# Design review: a minibinder against a DUF3168 domain-containing protein

The starting design was an 84-residue minibinder aimed at a DUF3168 domain-containing protein.

Target sequence: MSNINEILAAILPTERVIYTGKDKPRTYCTFQRVLENAALSADDTEKQAQITYRVTLFSKTDYESTLETIKAALVAAGFYINAVEGEDYETDTGYYKIPITVQTIKS

Starting binder: SLKIKDVNVIIELKDGKKKKVIARALYWKDPRTGEYVLAVLILFDENKEPIGHVAKIIKDKNLYEAIKRALREAAKKYGFKVNV

Modelled complex:
Amino acid sequence: MSNINEILAAILPTERVIYTGKDKPRTYCTFQRVLENAALSADDTEKQAQITYRVTLFSKTDYESTLETIKAALVAAGFYINAVEGEDYETDTGYYKIPITVQTIKS
Amino acid sequence: SLKIKDVNVIIELKDGKKKKVIARALYWKDPRTGEYVLAVLILFDENKEPIGHVAKIIKDKNLYEAIKRALREAAKKYGFKVNV
Repeated sequence: MSNINEILAAILPTERVIYTGKDKPRTYCTFQRVLENAALSADDTEKQAQITYRVTLFSKTDYESTLETIKAALVAAGFYINAVEGEDYETDTGYYKIPITVQTIKS
Repeated sequence: SLKIKDVNVIIELKDGKKKKVIARALYWKDPRTGEYVLAVLILFDENKEPIGHVAKIIKDKNLYEAIKRALREAAKKYGFKVNV
């Protein structure tokens, strides 16, 4: 199973939780674990946990192509896209902000 | 697990200008068949900005053949020419 950071970093600048650089890219994302809970195993020989991440896409420009790329890569890596939330706009920075909730099984 | 392969390629834009791009393949190898499964090809310009992608499952026993097919899909999607 690929690390979510590795998948996202292959597409665009990525940091955990908060982007700390002063010169932010025109498009970047953050990710954070928001929940881990037990998941029922398909067989009795394994215990599994479900991990939920929030991925937030930040963009000063049209983000639709990048959003589609992120979703496709995460699905290909075995993540489930739970939700793509409504866009928001940060007036003080000029960034659109699109939260994405994704889930994976930790084994 | 997901793997990454970068290929440098020259594309020809609609106006005839040639441009260097990096094509990044996100793929894995199917352990049952030995085939490479390319899931996403991402195109980056020389400044490493993403300029396009193809999200399509492409399988081949040769990774570079899968990448070539993905590049042809990208060429069709974005209207550029590529010699692969």

All structures and binding changes described here came from computer prediction, with nothing measured in the lab.

The binder laid its strands across two helical stretches of the target. On one, binder I4 and R24 rested against target A10, with R24 also hydrogen bonding to its backbone, and binder F44 covered target I11. On the other, binder H53 packed against and hydrogen bonded to target S65 and T69, while binder W28 reached target A76. Binder I42 bridged the stretches through target I11 and T69. From a loop, binder L2 touched target I7 and made a backbone hydrogen bond to target S2.

Each variant added one mutation to the baseline, the best design up to that point.

## L to Q at position 26

Binder L26, on the second strand, only grazed target A10 and A73. With Q in its place, the binder was predicted to underperform the baseline. No reliable pose emerged. A polar amide may have been a poor match for alanines, whose side chains offer no hydrogen bonds.

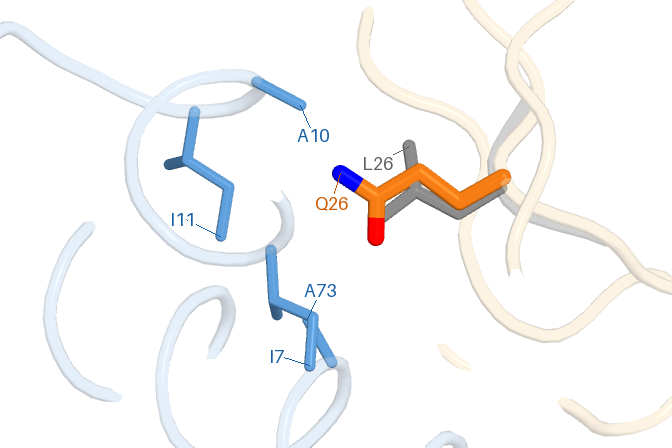
L to Q at position 26 near target I7, A10, I11 and A73, with the old side chain gray, the new one orange and target residues blue. In every panel, a dashed line is a polar contact in that particular model; only those that persist from model to model count as bonds in the text.

## F to W at position 44

Binder F44, on the third strand, lay against target I11. For the W variant, predicted affinity declined. The complex could not be modelled with confidence, so it is only an inference that the larger indole fitted this spot less well.

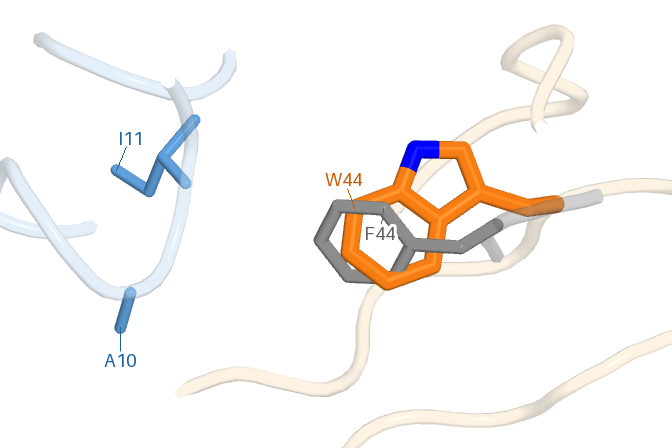
F to W at position 44, with target A10 and I11.

## L to I at position 26

This mutation reshaped the leucine that brushed target A10 and A73. Its computed effect on binding, judged against the baseline, was a reduction, and the binder's placement was uncertain. Isoleucine is just as hydrophobic but branches nearer the backbone, which suggested that shape mattered here too.

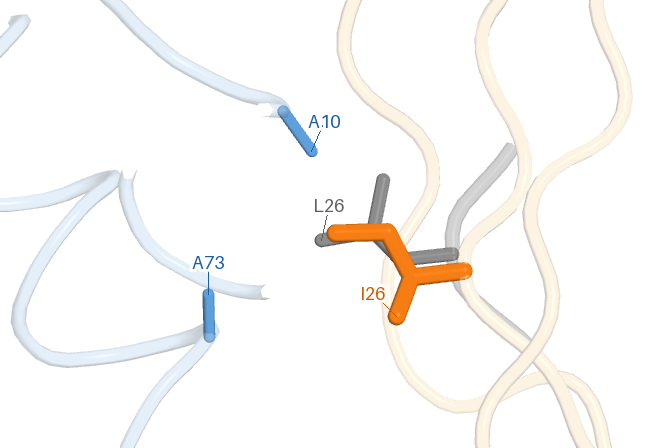
L to I at position 26, with target A10 and A73.

## I to Y at position 42

Binder I42 spanned target I11 and T69 from the third strand. In the prediction, Y seemed to hurt binding. There was no dependable pose to inspect, but a long ring tipped with a hydroxyl may have been hard to accommodate where the helices meet.

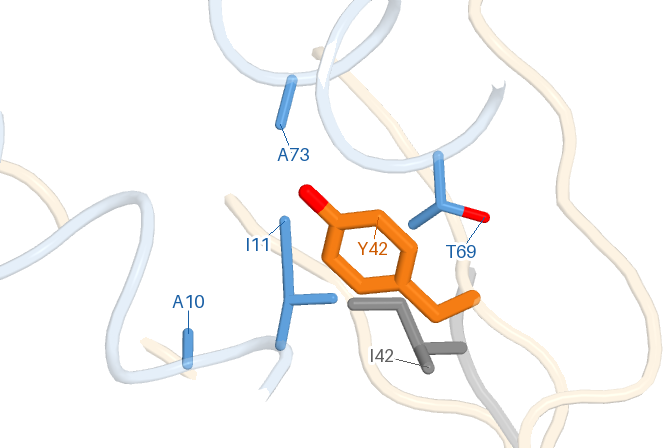
I to Y at position 42, with target A10, I11, T69 and A73.

## F to V at position 44

Here valine replaced the ring that covered target I11. With this mutation included, the binder was expected to fall short of the baseline. It gave no trustworthy pose. Since a larger and a smaller residue had both fared worse, phenylalanine was plausibly a good size for the site.

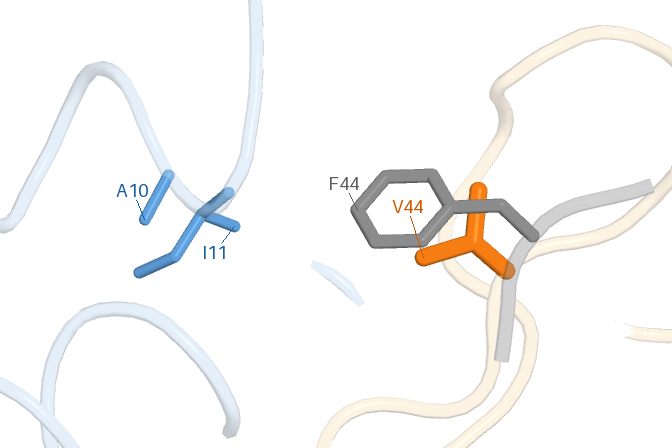
F to V at position 44, with target A10 and I11.

## V to F at position 40

Binder V40, on the third strand, hardly reached target T69, A72 and A73. For the F variant, predicted affinity improved greatly, and it became the baseline.

F40 packed against all of those residues and target A76. Alanines leave room on a helix face, and the broad ring probably covered surface that valine could not. Elsewhere, binder P50 gained a backbone hydrogen bond to target S65 and contact with T69, and binder H53 reached target A72. The hydrogen bonds from binder L2 to target S2 and from binder H53 to target T69 disappeared.

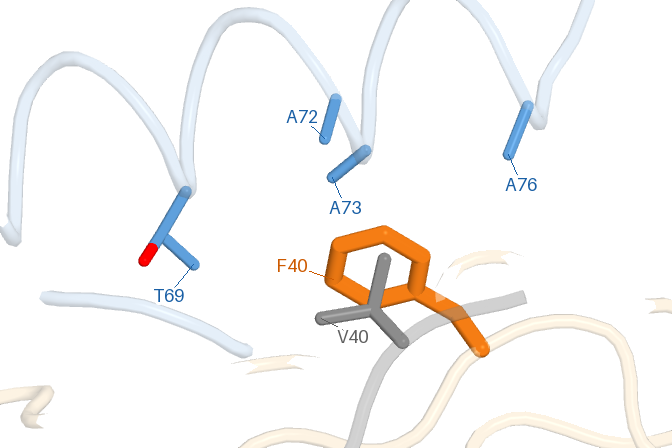
V to F at position 40, with target T69, A72, A73 and A76.

## R to E at position 24

Binder R24, on the second strand, hydrogen bonded to the backbone of target A10. The modelled effect of E on binding was a large reduction. E24 only skimmed target A10 and I11, and binder H53 came off target T69. Arginine can donate a hydrogen bond to a backbone carbonyl, whereas the shorter, negatively charged glutamate cannot, which probably accounted for much of the loss.

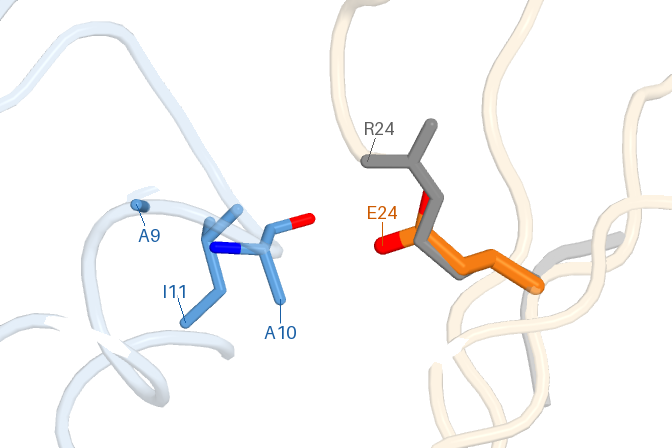
R to E at position 24, with target A9, A10 and I11.

## F to H at position 40

Binder F40 covered target T69, A72, A73 and A76. Changing it to H appeared to hurt predicted binding badly, and no convincing pose remained. Histidine kept a flat ring, but a smaller and more polar one, likely ill suited to a surface made mostly of methyl groups.

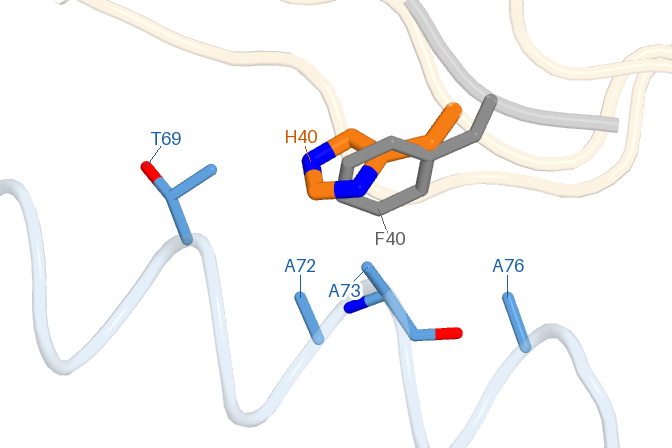
F to H at position 40, with target T69, A72, A73 and A76.

## F to M at position 40

Methionine was tried in place of the same ring over target T69, A72, A73 and A76. The binder was predicted to trail the baseline by a wide margin, and its pose was unreliable. Hydrophobicity alone was apparently insufficient, perhaps because a flexible chain lacks the rigid, flat face of phenylalanine.

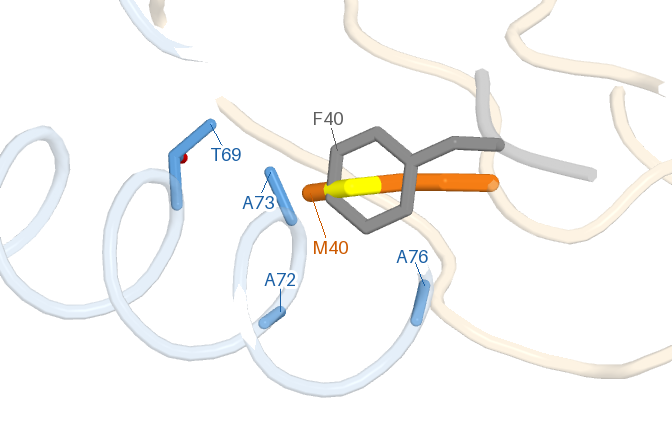
F to M at position 40, with target T69, A72, A73 and A76.

## L to F at position 2

In the baseline, binder L2 packed only against target S2. For the F variant, computed affinity rose sharply, and the mutation was carried forward with F40.

F2 kept the S2 contact and extended over target E6, I7 and A10. The ring probably let this loop cover a stretch of helix that leucine had left open. Binder E49 also gained a hydrogen bond to target T27.

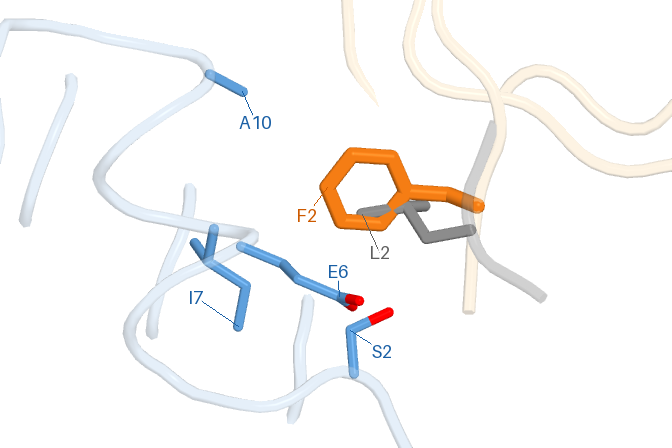
L to F at position 2, with target S2, E6, I7 and A10.

## R to M at position 24

This mutation replaced the arginine bonded to the backbone of target A10 with an uncharged chain. The predicted effect on binding was a steep reduction, with no well-supported pose. Methionine retains much of arginine's reach but, like glutamate, has no side-chain donor, which again pointed to the hydrogen bond.

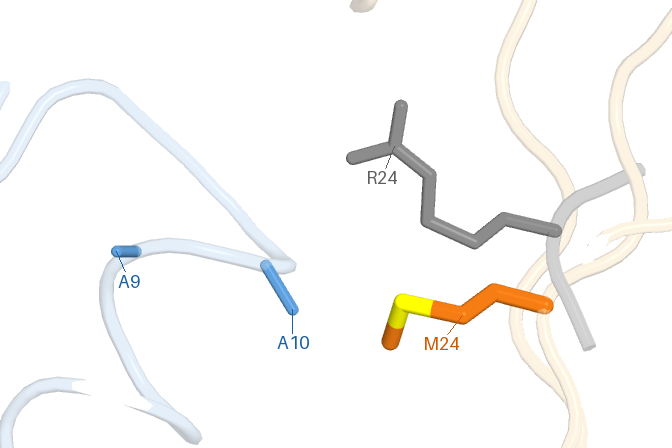
R to M at position 24, with target A9 and A10.

## P to V at position 50

Binder P50, in a loop, packed against target T66 and T69 and made a backbone hydrogen bond to target S65. In the model, V seemed to help binding, and it joined F2 and F40 in the baseline.

V50 packed against target S65, T66 and T69 without that backbone bond, while binder H53 recovered its hydrogen bond to target T69. Removing proline's constraint may have let the loop settle more closely against the helix.

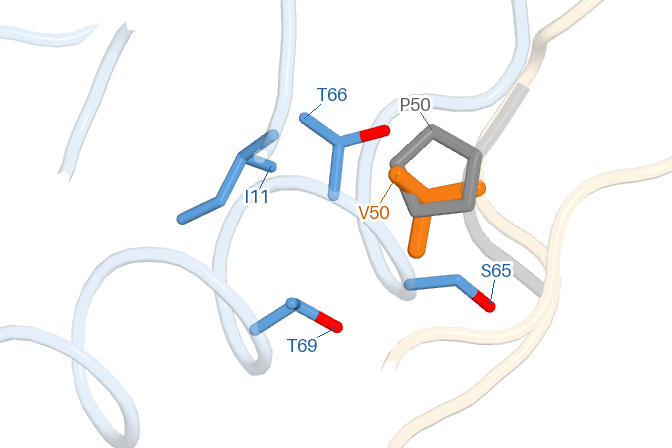
P to V at position 50, with target I11, S65, T66 and T69.

## L to K at position 26

Binder L26 by now packed against target A10. With K there, the binder was expected to perform far below the baseline. K26 made only glancing contact with target I7, and binder F2 lost its hold on that residue. A charged side chain probably sat badly on this nonpolar patch and disturbed the neighboring ring.

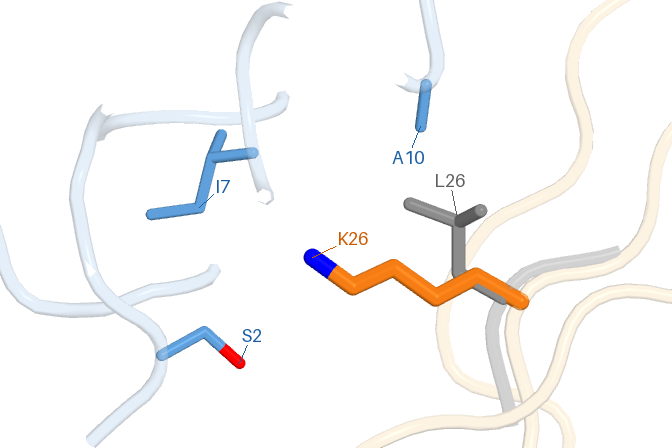
L to K at position 26, with target S2, I7 and A10.

## E to A at position 49

Binder E49 hydrogen bonded to target T27 from a loop. For the A variant, predicted affinity held steady, and the baseline kept E49. A49 made no consistent target contact, while binder I42 picked up target A10. The hydrogen bond may have been worth little, as is common where water competes, or the new packing may have offset its loss.

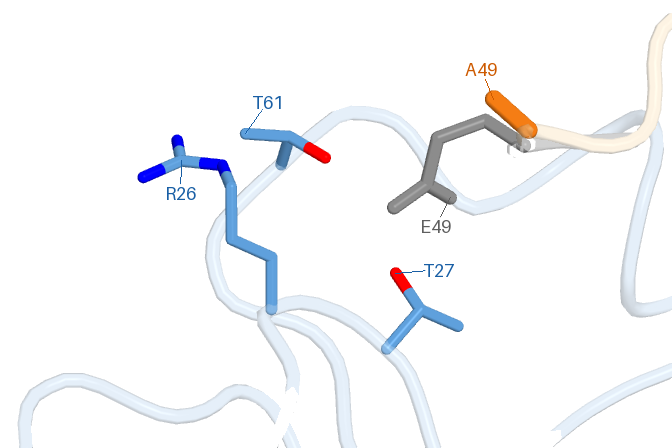
E to A at position 49, with target R26, T27 and T61.

## F to V at position 44, with F2, F40 and V50

Binder F44 still lay against target I11 when valine was tried on this baseline. The computed effect on binding was a reduction. V44 had no lasting contact with the target, and binder V50 lost target S65. Valine was probably too short to reach I11, and the gains elsewhere had not made the ring dispensable.

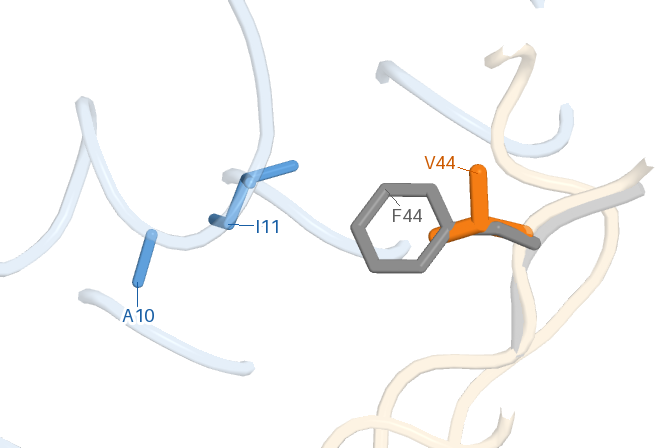
F to V at position 44, with target A10 and I11.

## I to L at position 4

Binder I4, on the first strand, now made only faint contact with target A10. The change to L looked neutral for predicted binding and was not adopted. L4 did pack against A10, but that closer contact may have added little on a residue already covered by binder F2 and L26.

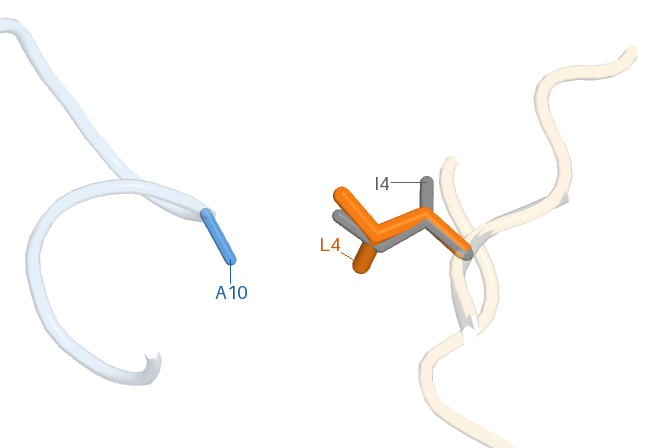
I to L at position 4, with target A10.

## F to V at position 40

Binder F40 packed against target T69, A72 and A73, and this mutation restored the original valine. The binder was predicted to underperform the baseline.

V40 just brushed target A72, A73 and A76. Binder F2 left target E6, I7 and A10, instead touching target A76 and making a backbone hydrogen bond to target S2, which binder S1 also contacted. This suggested that F40 both covered its own patch and helped keep F2 in place.

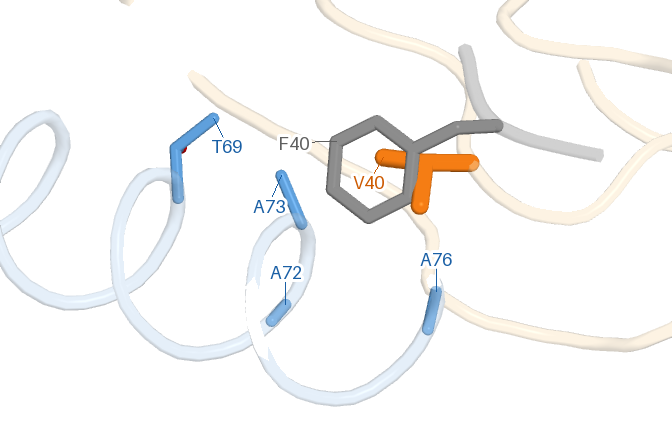
F to V at position 40, with target T69, A72, A73 and A76.

## I to Q at position 51

Binder I51, on the fourth strand, scarcely met target S65. For the Q variant, modelled affinity was essentially unchanged, and the baseline stood. Q51 was just as loosely engaged with S65, so this position probably contributed little to the interface.

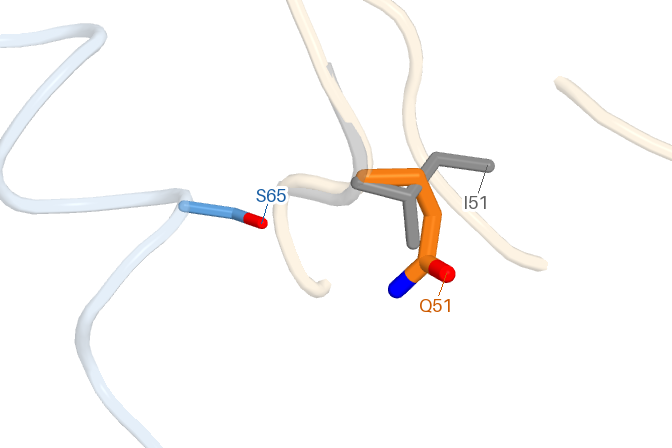
I to Q at position 51, with target S65.

## The final design and what the target wants

The best design combined L to F at position 2, V to F at position 40 and P to V at position 50. It had a confidently modelled interface and was predicted to bind far better than the starting design.

Final binder: SFKIKDVNVIIELKDGKKKKVIARALYWKDPRTGEYVLAFLILFDENKEVIGHVAKIIKDKNLYEAIKRALREAAKKYGFKVNV

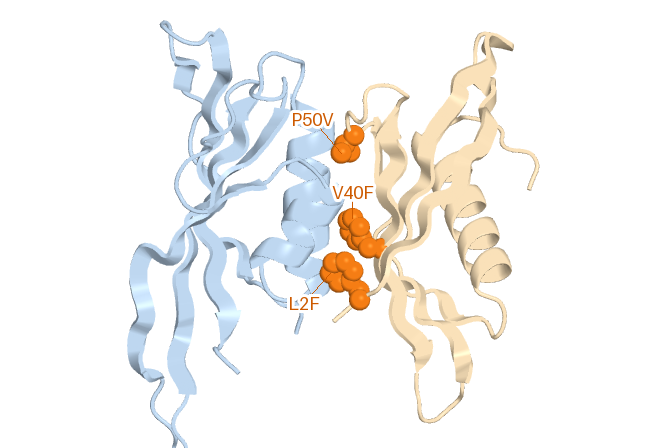
The whole final complex, with the target pale blue, the binder pale orange and side chains that differ from the start shown as orange spheres.

The predictions favored broad nonpolar coverage of the target's alanine-rich helices. That meant phenylalanine at binder position 40, over target T69, A72 and A73, and at position 2, over target S2, E6, I7 and A10. Between the rings, they favored keeping binder L26 on target A10, binder I42 on target I11 and T69, and binder F44 on target I11. Valine was preferred to proline at binder position 50, against target S65, T66 and T69.

Among polar contacts, the best supported was the hydrogen bond donated by binder R24 to the backbone of target A10. Binder H53 packed against target E68, T69 and A72 and hydrogen bonded to T69, but was never mutated. Binder positions 4, 49 and 51 each tolerated the substitution tried.

The predictions argued against removing the donor at position 24, placing polar or charged residues at 26 or 40, putting tyrosine at 42, and enlarging or shrinking the side chain at 44. Even hydrophobic substitutes, isoleucine at 26 and methionine or valine at 40, lowered predicted binding, so the favored side chains appeared to match this surface in shape as well as chemistry.